# Nanobody recognition of 6-phosphogluconolactonase

The target is 6-phosphogluconolactonase from Aggregatibacter actinomycetemcomitans.

Target sequence: MNYITFPTAQHAVEKIAQEFVIYSQLNHPAHISLSGGSTPKLLFKTLAQSPYAEQINWRNLHFWWGDDRMVSPSDPESNYGEVQKLLFDHIQIPAENIHRIRGENEPHFELKRFQAELSAVISDGVFDWIILGMGADGHTSSLFPHQTNFDDENLAVIAKHPESGQIRISKTAKLIEQAKRITYLVTGEGKAEILKEIQSTPAENLPYPAAKIYAKNGVTEWYLDKDAAKLL

Starting nanobody, numbered sequentially along the chain: QLQLVESGGGLVQPGGSLRLSCEASGFTVDNKSLYWYRQAPGKQRELVAFILRLDVTGYADSVKGRFTISRDNAKNTVYLQMNSLRPEDTAIYYCAKPAYPNDPDDDYWGKGTPVTVSS

Backbone model:
């Protein structure tokens, strides 16, 4: 596992925010996939403030989601709804650069629509940067242990949360693996035990999608805070 | 500033055809995502058809094979050709364009065009 340990989660998200400035200045539009959860919320708040809100060329960035819940954007469970409130309401970004999963739509038709948008906008299926989280159960996006088809040739999949039954749409493992850069952003001491297990155990012996999904032709890195890394 | 105006709805017999138009102003439809939704009385709005960049299209299963979405860039208009209409297709049809902020009510919506298929 290739990882960098930061003093705090805020330091980790500051590094990511600095990288957003760099990606926004490329000579081509950059496609970045976002994650939900508590650490990404800190990133969105950081991006919405000086100096990053002013330094980032938002017109050159396209945002996508690794997964979302099949709920209205106004629902507290919406990954997109959180980014809207914390970031998009505070910056100027073209609406066509925001490629949300439309959780208000019927799930099977939205799956079809989202996959069509992926193909139309990112024709080679290669993201510049995918930011992933990891649950304490080793899931990433909505790809859960024991239910993930790693050979799914589709771009996205309908997933059901294994305990709540909540319906979600997620990128597939194969789409994620095509990215130029994957960053697992994993913070908090609740992740320390699973990170130790991933570091010390061959991936083929683990049930965790987060241990198995890496950029096949790119860079995979882990951004940890001290609490998450305390057993490494 | 951005507007979408639907037209072409009306009363039609089962098996008939209608062509809905969505004329845009304040932006060009060329290479943009536009959606047709419908809302039957007492039901939630449902996505019926989409047209994306590069004219990539898709349809709800309930209308696939009967409805065709297309665009005419010269007229700045998106169409929904509806063939083999059924009583179940009775609804108000709305054209929509994604907007910021991204609440469905904050998308750019037309006022809708009613379609009634009498059995």
């Amino acid at each position: 596992m290739n990882y960098i340990t930061f003093p705090t989660a805020q330091h980790a998200v500051e590094k990511i925010a600095q990288e957003f400035v760099i990606y926004s200045q490329l000579n081509h539009p950059a496609h970045i996939s976002l994650s939900g959860g508590s650490t990404p919320k800190l990133l969105f708040k950081t991006l919405a403030q000086s100096p990053y809100a002013e330094q980032i060329n938002w017109r050159n960035l396209h945002f996508w989601w690794g997964d979302d819940r099949m709920v209205s954007p106004s629902d507290p469970e919406s990954n997109y709804g959180e980014v809207q409130k914390l970031l998009f309401d505070h910056i100027q970004i073209p609406a066509e650069n925001i490629h949300r999963i439309r959780g208000e739509n019927e799930p099977h038709f939205e799956l079809k629509r989202f996959q069509a948008e992926l193909s139309a906008v990112i024709s080679d299926g290669v993201f510049d940067w995918i930011i992933l989280g990891m649950g304490a159960d080793g899931h990433t996006s909505s790809l859960f242990p024991h239910q993930t088809n790693f050979d799914d040739e589709n771009l996205a999949v309908i997933a059901k949360h294994p305990e709540s039954g909540q319906i979600r749409i997620s990128k597939t493992a194969k789409l994620i693996e095509q990215a130029k850069r994957i960053t697992y952003l994993v913070t908090g001491e609740g992740k320390a035990e699973i990170l130790k297990e991933i570091q010390s155990t061959p991936a083929e012996n683990l049930p965790y999608p987060a241990a198995k999904i890496y950029a096949k032709n790119g860079v995979t890195e882990w951004y940890l805070d001290k609490d998450a890394a305390k057993l490494l | 500033q951005l507007q979408l105006v639907e037209s072409g709805g009306g009363l039609v017999q089962p098996g008939g055809s209608l062509r809905l138009s969505c004329e845009a102003s304040g932006f060009t439809v060329d290479n943009k995502s536009l959606y047709w939704y419908r809302q039957a009385p007492g039901k939630q709005r449902e996505l019926v058809a989409f047209i994306l960049r590069l004219d990539v299209t898709g349809y709800a299963d309930s209308v696939k094979g009967r409805f065709t979405i297309s665009r005419d860039n010269a007229k700045n208009t998106v169409y929904l050709q509806m063939n083999s209409l059924r009583p179940e297709d009775t609804a108000i049809y709305y054209c929509a364009k994604p907007a910021y902020p991204n609440d469905p009510d904050d998308d750019y919506w037309g006022k809708g065009t009613p379609v009634t298929v009498s059995s």

Every structure and every effect on binding described here comes from computation, not experiment.

1. The F50Q+N102L+D103N variant, set against the starting design, is predicted to be a weaker binder of the target. The start therefore remains the template, the best design so far. Binder Phe50 originally lies against target Phe109, Arg113 and Ala116 on a helix, while binder Asn102 and Asp103 only graze target Gln84. The candidate cannot be placed reliably. Loss of the aromatic ring is a plausible cause, but the replacements are not separated.

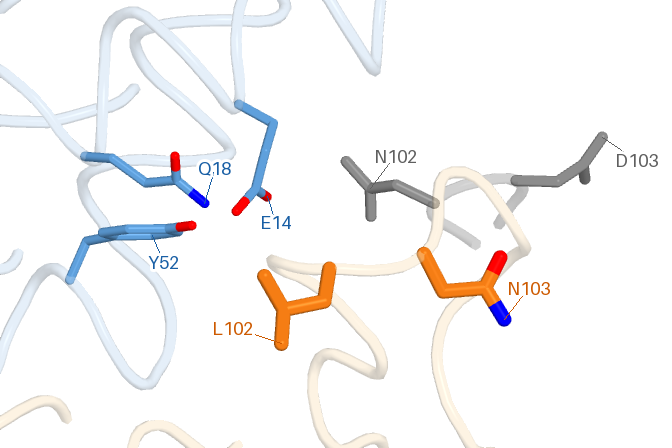
N102L+D103N near target Glu14, Gln18 and Tyr52, with the old binder laid onto the new pose, old side chains gray, new ones orange and target residues blue. Throughout, dashed lines are the polar contacts of just the one model drawn; the description keeps to bonds found in a majority of the models.

2. Applied to the template, Y35D+P98Q+Y100M is computed to disfavor binding. In the template, binder Tyr35 rests against target Arg102 and Arg113, and binder Pro98 makes only marginal contact. Binder Tyr100 sits among target Phe88, Ile93, Ala95 and Ile98, hydrogen bonding to the Phe88 backbone. The new arrangement is uncertain, but removing both rings and their hydroxyls probably sacrifices packing and polar contact together.

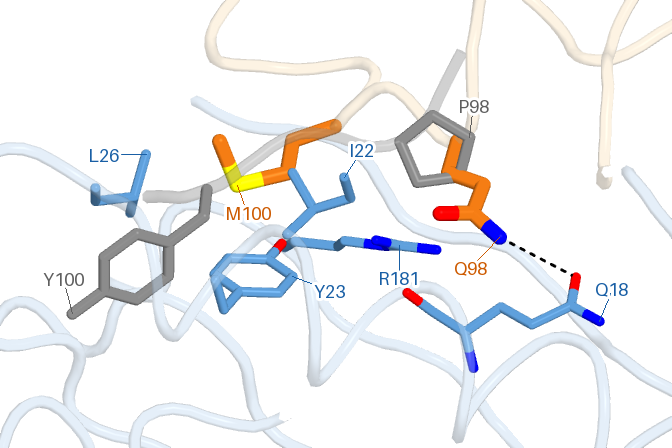
Y100M+P98Q with target Gln18, Ile22, Tyr23, Leu26 and Arg181, the old binder overlaid on the new pose.

3. With L52W+P104I, the binder is expected to bind less tightly. Binder Leu52 normally meets target Ala116 and Glu117, and binder Pro104 meets target Pro73. No dependable pose emerges for the candidate. Tryptophan may be too bulky beside the helix, or losing proline may loosen the binder's CDR3 loop.

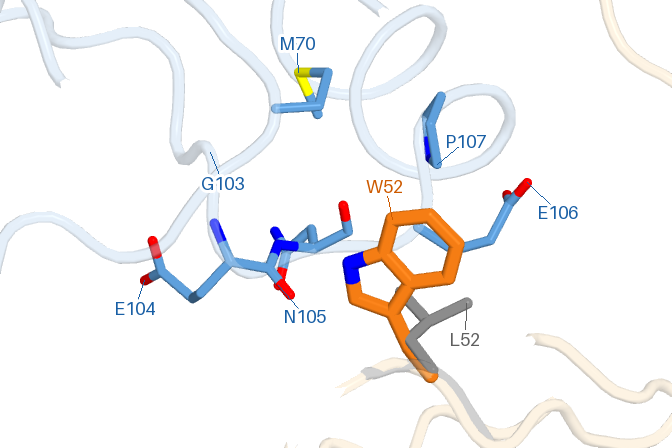
L52W with target Met70 and Gly103 through Pro107, the old binder overlaid on the new pose.

4. The K32A+Y59W variant is modelled as a weaker binder than the template. Both positions start out peripheral: binder Lys32 brushes target Glu96, and binder Tyr59 skims target Phe109 and Lys112. The candidate's placement is doubtful, and these faint contacts do not explain the loss.

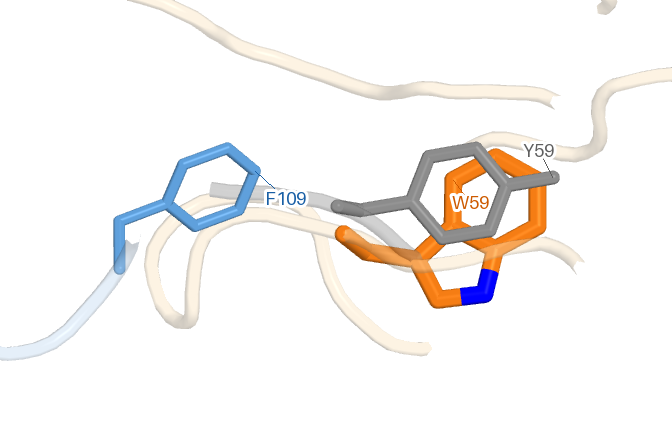
Y59W beside target Phe109.

5. Applied to the template, A99I+N102W is predicted to disfavor binding. Ala99 and Asn102 of the binder's CDR3 lie just within reach of target Ala95 and Gln84, respectively. Larger hydrophobic side chains could in principle bury more surface, but the model finds no convincing fit. The loop may lack room for the added bulk.

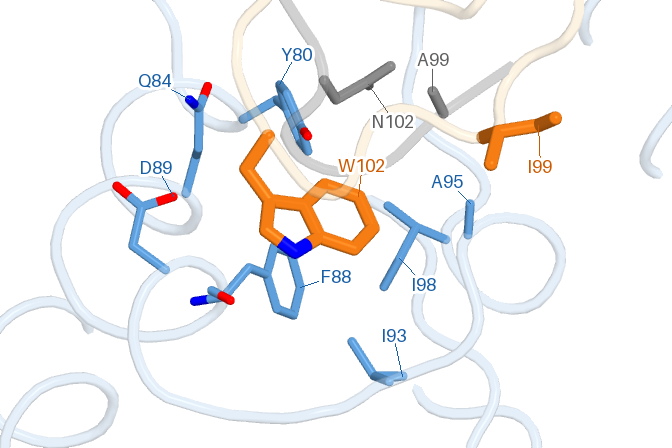
N102W+A99I with target Tyr80, Gln84, Phe88, Asp89 and Ala95.

6. With N102P, the binder is expected to hold the target less tightly. Binder Asn102 has little contact to lose, only a light touch on target Gln84, yet the candidate has no reliable pose. Proline restricts backbone angles and removes the amide hydrogen, so the cost may lie in the shape of the loop.

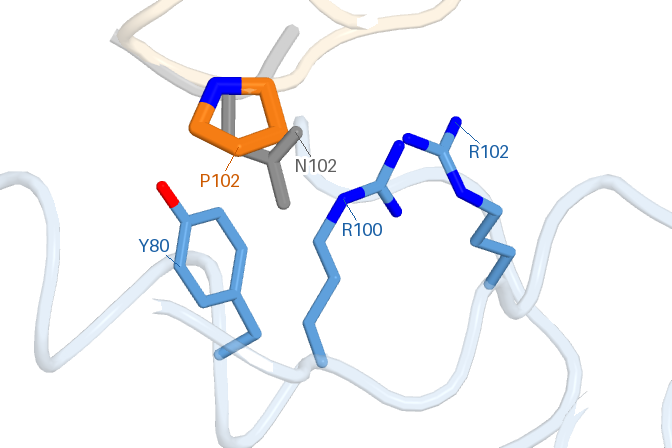
N102P with target Tyr80, Arg100 and Arg102.

7. The Y35E variant, set against the template, is a weaker binder in the prediction. Binder Tyr35, in CDR1, lies against target Arg102 and Arg113, where a carboxylate would seem complementary. The pose instead becomes uncertain. This single replacement suggests that the broad tyrosine ring suits these arginines better than an opposite charge at this position.

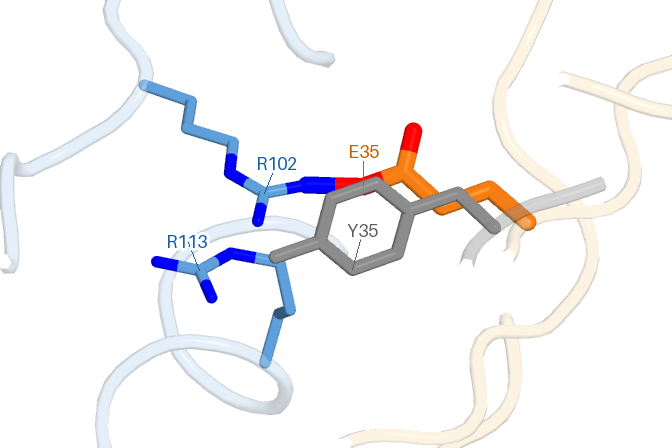
Y35E with target Arg102 and Arg113.

8. Applied to the template, P101V disfavors modelled binding. Binder Pro101 scarcely reaches target Gln84 and Asp89, and the valine candidate cannot be positioned with confidence. Since the two residues are similar in size, the proline's value may come from its constraint on the CDR3 backbone.

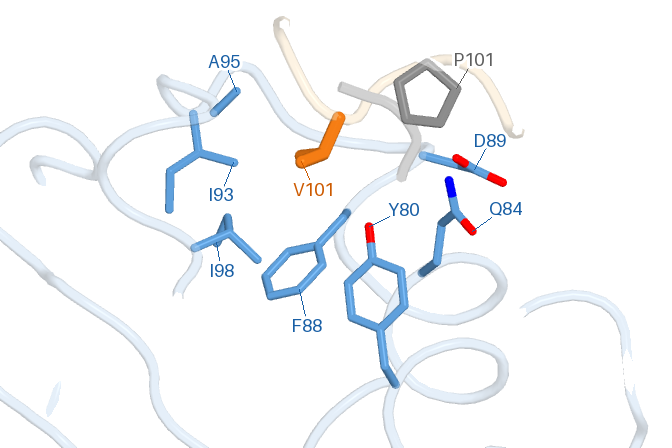
P101V with target Gln84, Phe88, Asp89, Ile93, Ala95 and Ile98.

9. With P98E, the binder is expected to bind about as tightly as before. Binder Pro98 only grazes target Ala95 and Arg102, whereas the glutamate lies against that arginine and forms a salt bridge. Binder Tyr35 gains a hydrogen bond to the same arginine, and contact with target Ala95 passes from binder Tyr100 to Pro101. The cost of desolvating a charge or freeing the backbone may cancel the gains. The replacement is not kept.

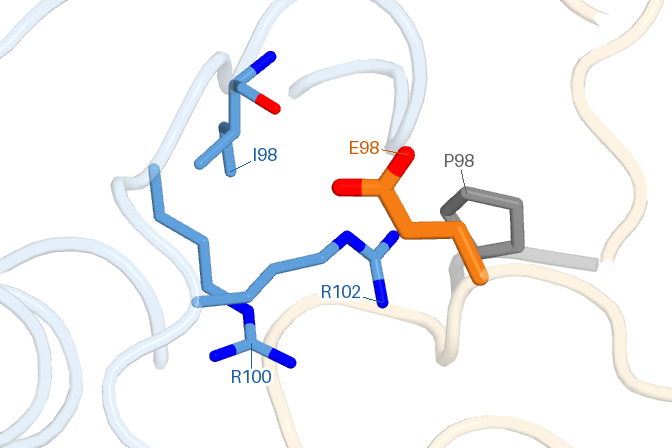
P98E with target Ile98, Arg100 and Arg102.

10. The L54K+D103A variant is predicted to be a far stronger binder and becomes the template. Binder position 54 remains at the fringe of target Ala120, while binder Ala103 gives up the aspartate's faint contact with target Gln84. The gains appear elsewhere: binder Tyr35 hydrogen bonds to target Arg102, and binder Arg53 settles against target Ala120. These contacts hardly explain so large an effect. Both replacements make the binder more positive, which may suit nearby acidic target residues, but neither can be credited alone.

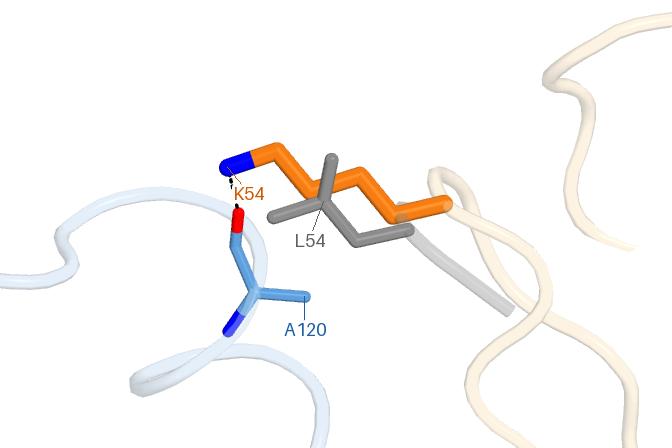
L54K beside target Ala120.

11. Applied to the new template, Y35A+Y100I+P101F is computed to disfavor binding strongly. Alanine removes the binder Tyr35 side chain, which hydrogen bonds to target Arg102 and lies against both it and Arg113. In this template binder Tyr100 contacts target Ala95, and binder Pro101 skims target Phe88, Ile91 and Ile93. No trustworthy pose results. The loss agrees with earlier candidates at all three positions, although it cannot be divided among them.

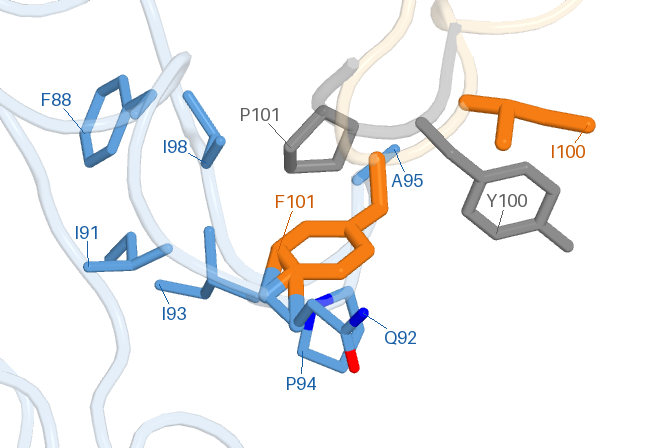
P101F+Y100I with target Phe88, Ile91, Ile93, Ala95 and Ile98.

12. With K32N+S33Y, the binder is expected to bind much less tightly. Binder Asn32 loses the lysine's slight contact with target Glu96. Binder Tyr33, unlike the serine, reaches target Glu117, resting against it and forming a hydrogen bond. The pose shifts, however: binder Arg53 leaves target Ala120 and Val121 for Glu96, binder Val56 meets target Ala120, and binder Tyr35 loses its hydrogen bond to target Arg102. An attractive local contact seems to come at the expense of the wider fit.

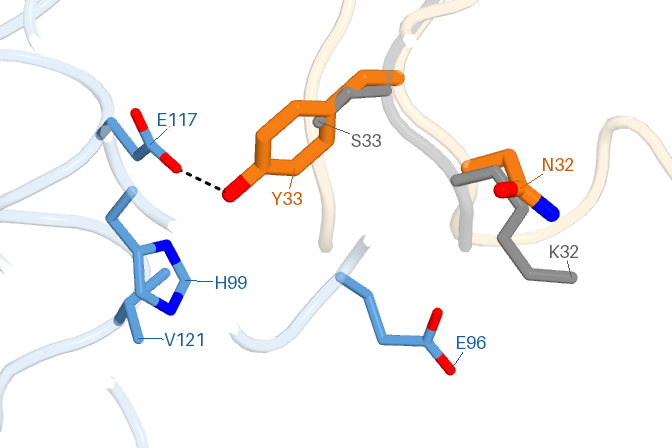
S33Y+K32N with target Glu96, His99, Glu117 and Val121.

13. The K32L+Y59Q+D107Y variant is modelled as a stronger binder and becomes the template. Binder Asp107 forms a salt bridge with target Arg102 but sits close to the like charge of target Glu104. Tyrosine hydrogen bonds to both and lies against the arginine, plausibly relieving repulsion while keeping a polar link. Binder Leu32 makes fuller contact with target Glu96, and binder Gln59 stays peripheral. Elsewhere, binder Arg53 bonds to the target Glu96 backbone while leaving Ala120, binder Pro101 meets target Phe88, and binder Lys64 moves clear of target Lys112. The gain belongs to the replacements jointly.

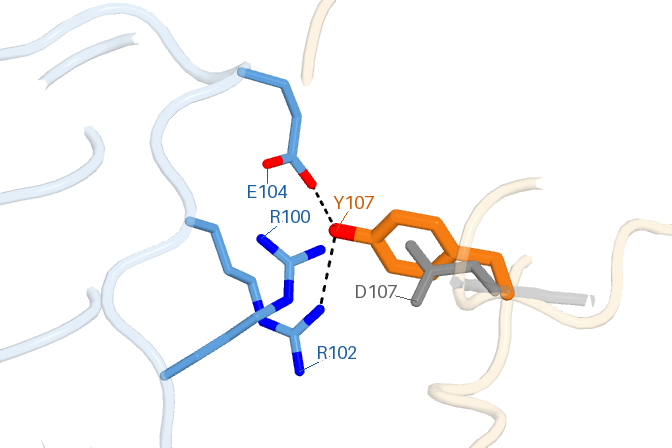
D107Y with target Arg100, Arg102 and Glu104.

14. Applied to this template, R53W is predicted to disfavor binding. Binder Arg53, in CDR2, both touches target Val121 and hydrogen bonds to the backbone of target Glu96. Tryptophan covers target Ala120 and Val121 but forfeits that bond, and binder Lys64 again approaches target Lys112. New hydrogen bonds from binder Tyr100 to the target backbone at Ile91 and Ile93 apparently do not compensate. Arginine's long reach and polar tip seem more useful here than extra hydrophobic surface.

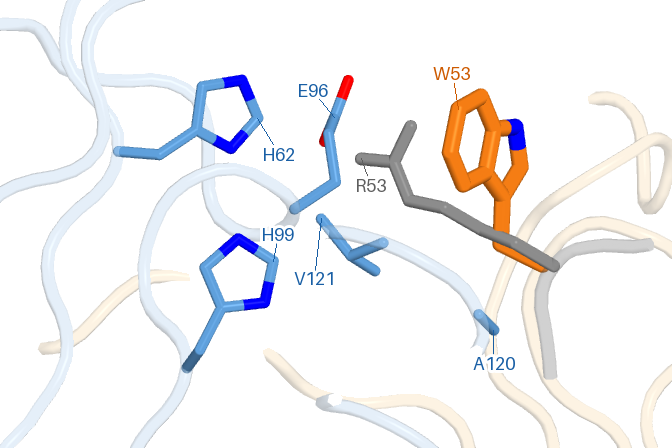
R53W with target His62, Glu96, His99, Ala120 and Val121.

15. With N102G, the binder is expected to bind slightly more tightly, and this candidate becomes the template. Binder Asn102 only brushes target Asp89, whereas glycine forms a backbone hydrogen bond with it. Binder Asp106 moves from target Tyr80 to Pro73, and binder Tyr107 closes against target Glu104. A small, flexible residue may let the main chain approach, a reading consistent with the poorer candidates carrying proline, leucine or tryptophan here.

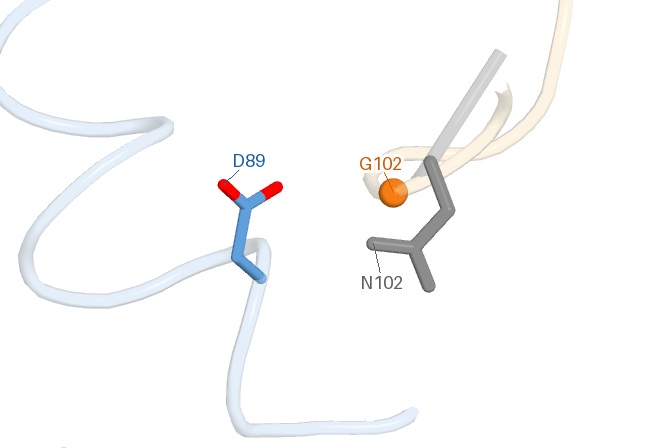
N102G beside target Asp89.

16. The P98W+D106I variant, set against the template, is computed to be a far weaker binder. Binder Pro98 rests against target Arg102, while tryptophan also reaches target Tyr80, Ala95, Ile98 and Arg100. Binder Ile106 keeps the aspartate's contact with target Pro73. Binder Tyr107 gains a hydrogen bond to target Arg100, but binder Tyr35 no longer lies against target Arg113. The contacts do not account for the size of the loss. Crowding by tryptophan and removal of the aspartate's charge are both possible causes.

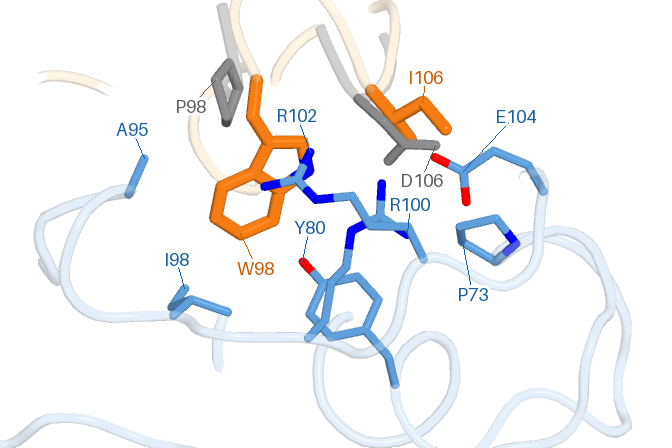
P98W+D106I with target Pro73, Tyr80, Ala95, Ile98, Arg100 and Arg102.

17. Applied to the template, Q59Y+D106P+Y107D strongly disfavors predicted binding. In the template, binder Gln59 makes a backbone hydrogen bond to target Lys112, binder Asp106 touches target Pro73, and binder Tyr107 bonds to target Arg102 and Glu104. The candidate's geometry is unresolved. Restoring aspartate may renew the repulsion with target Glu104, and the adjacent proline may distort CDR3, but no replacement is isolated.

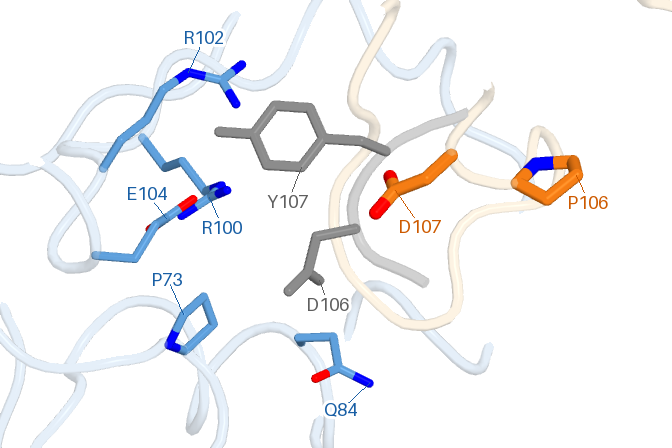
Y107D+D106P with target Pro73, Gln84, Arg100, Arg102 and Glu104.

The best design overall is candidate 15, which carries K32L+L54K+Y59Q+N102G+D103A+D107Y. It is predicted to bind far more strongly than the start, and its interface is modelled with confidence.

Final sequence: QLQLVESGGGLVQPGGSLRLSCEASGFTVDNLSLYWYRQAPGKQRELVAFILRKDVTGQADSVKGRFTISRDNAKNTVYLQMNSLRPEDTAIYYCAKPAYPGAPDDYYWGKGTPVTVSS

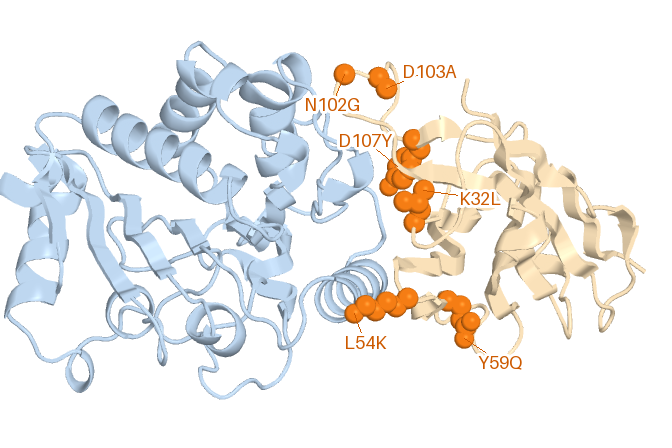
The whole final complex, with the target pale blue, the binder pale orange and side chains that differ from the start as orange spheres.

The predictions favor a binder that covers the target helix from Phe109 to Val121 with mostly hydrophobic side chains: Leu47, Phe50, Leu52, Val56 and Ala60. Around them, they favor residues that combine packing surface with hydrogen bonding. Binder Tyr35 engages target Arg113, binder Tyr37 bonds to target Asn105, and binder Arg53 spans target Val121 and the Glu96 backbone. Facing the mixed charges of target Arg102 and Glu104, a neutral tyrosine at binder position 107 appears preferable to aspartate, although its gain is shared with binder Leu32 and Gln59. Binder Lys54 and Ala103 are likewise favored as a pair, despite little direct contact.

In the binder's CDR3, the predictions favor compact residues, with Pro101 against target Phe88 and Ile98 and, by a slight margin, Gly102 beside target Asp89. They argue against an acid at binder position 35, tryptophan at 53, valine at 101 and proline at 102. Combined replacements suggest, less firmly, keeping the aromatic rings at binder positions 50 and 100 and avoiding added bulk at 33, 52, 98, 99 and 102. On this surface, a larger side chain that makes new contacts can still lower predicted affinity when the surrounding fit is disturbed.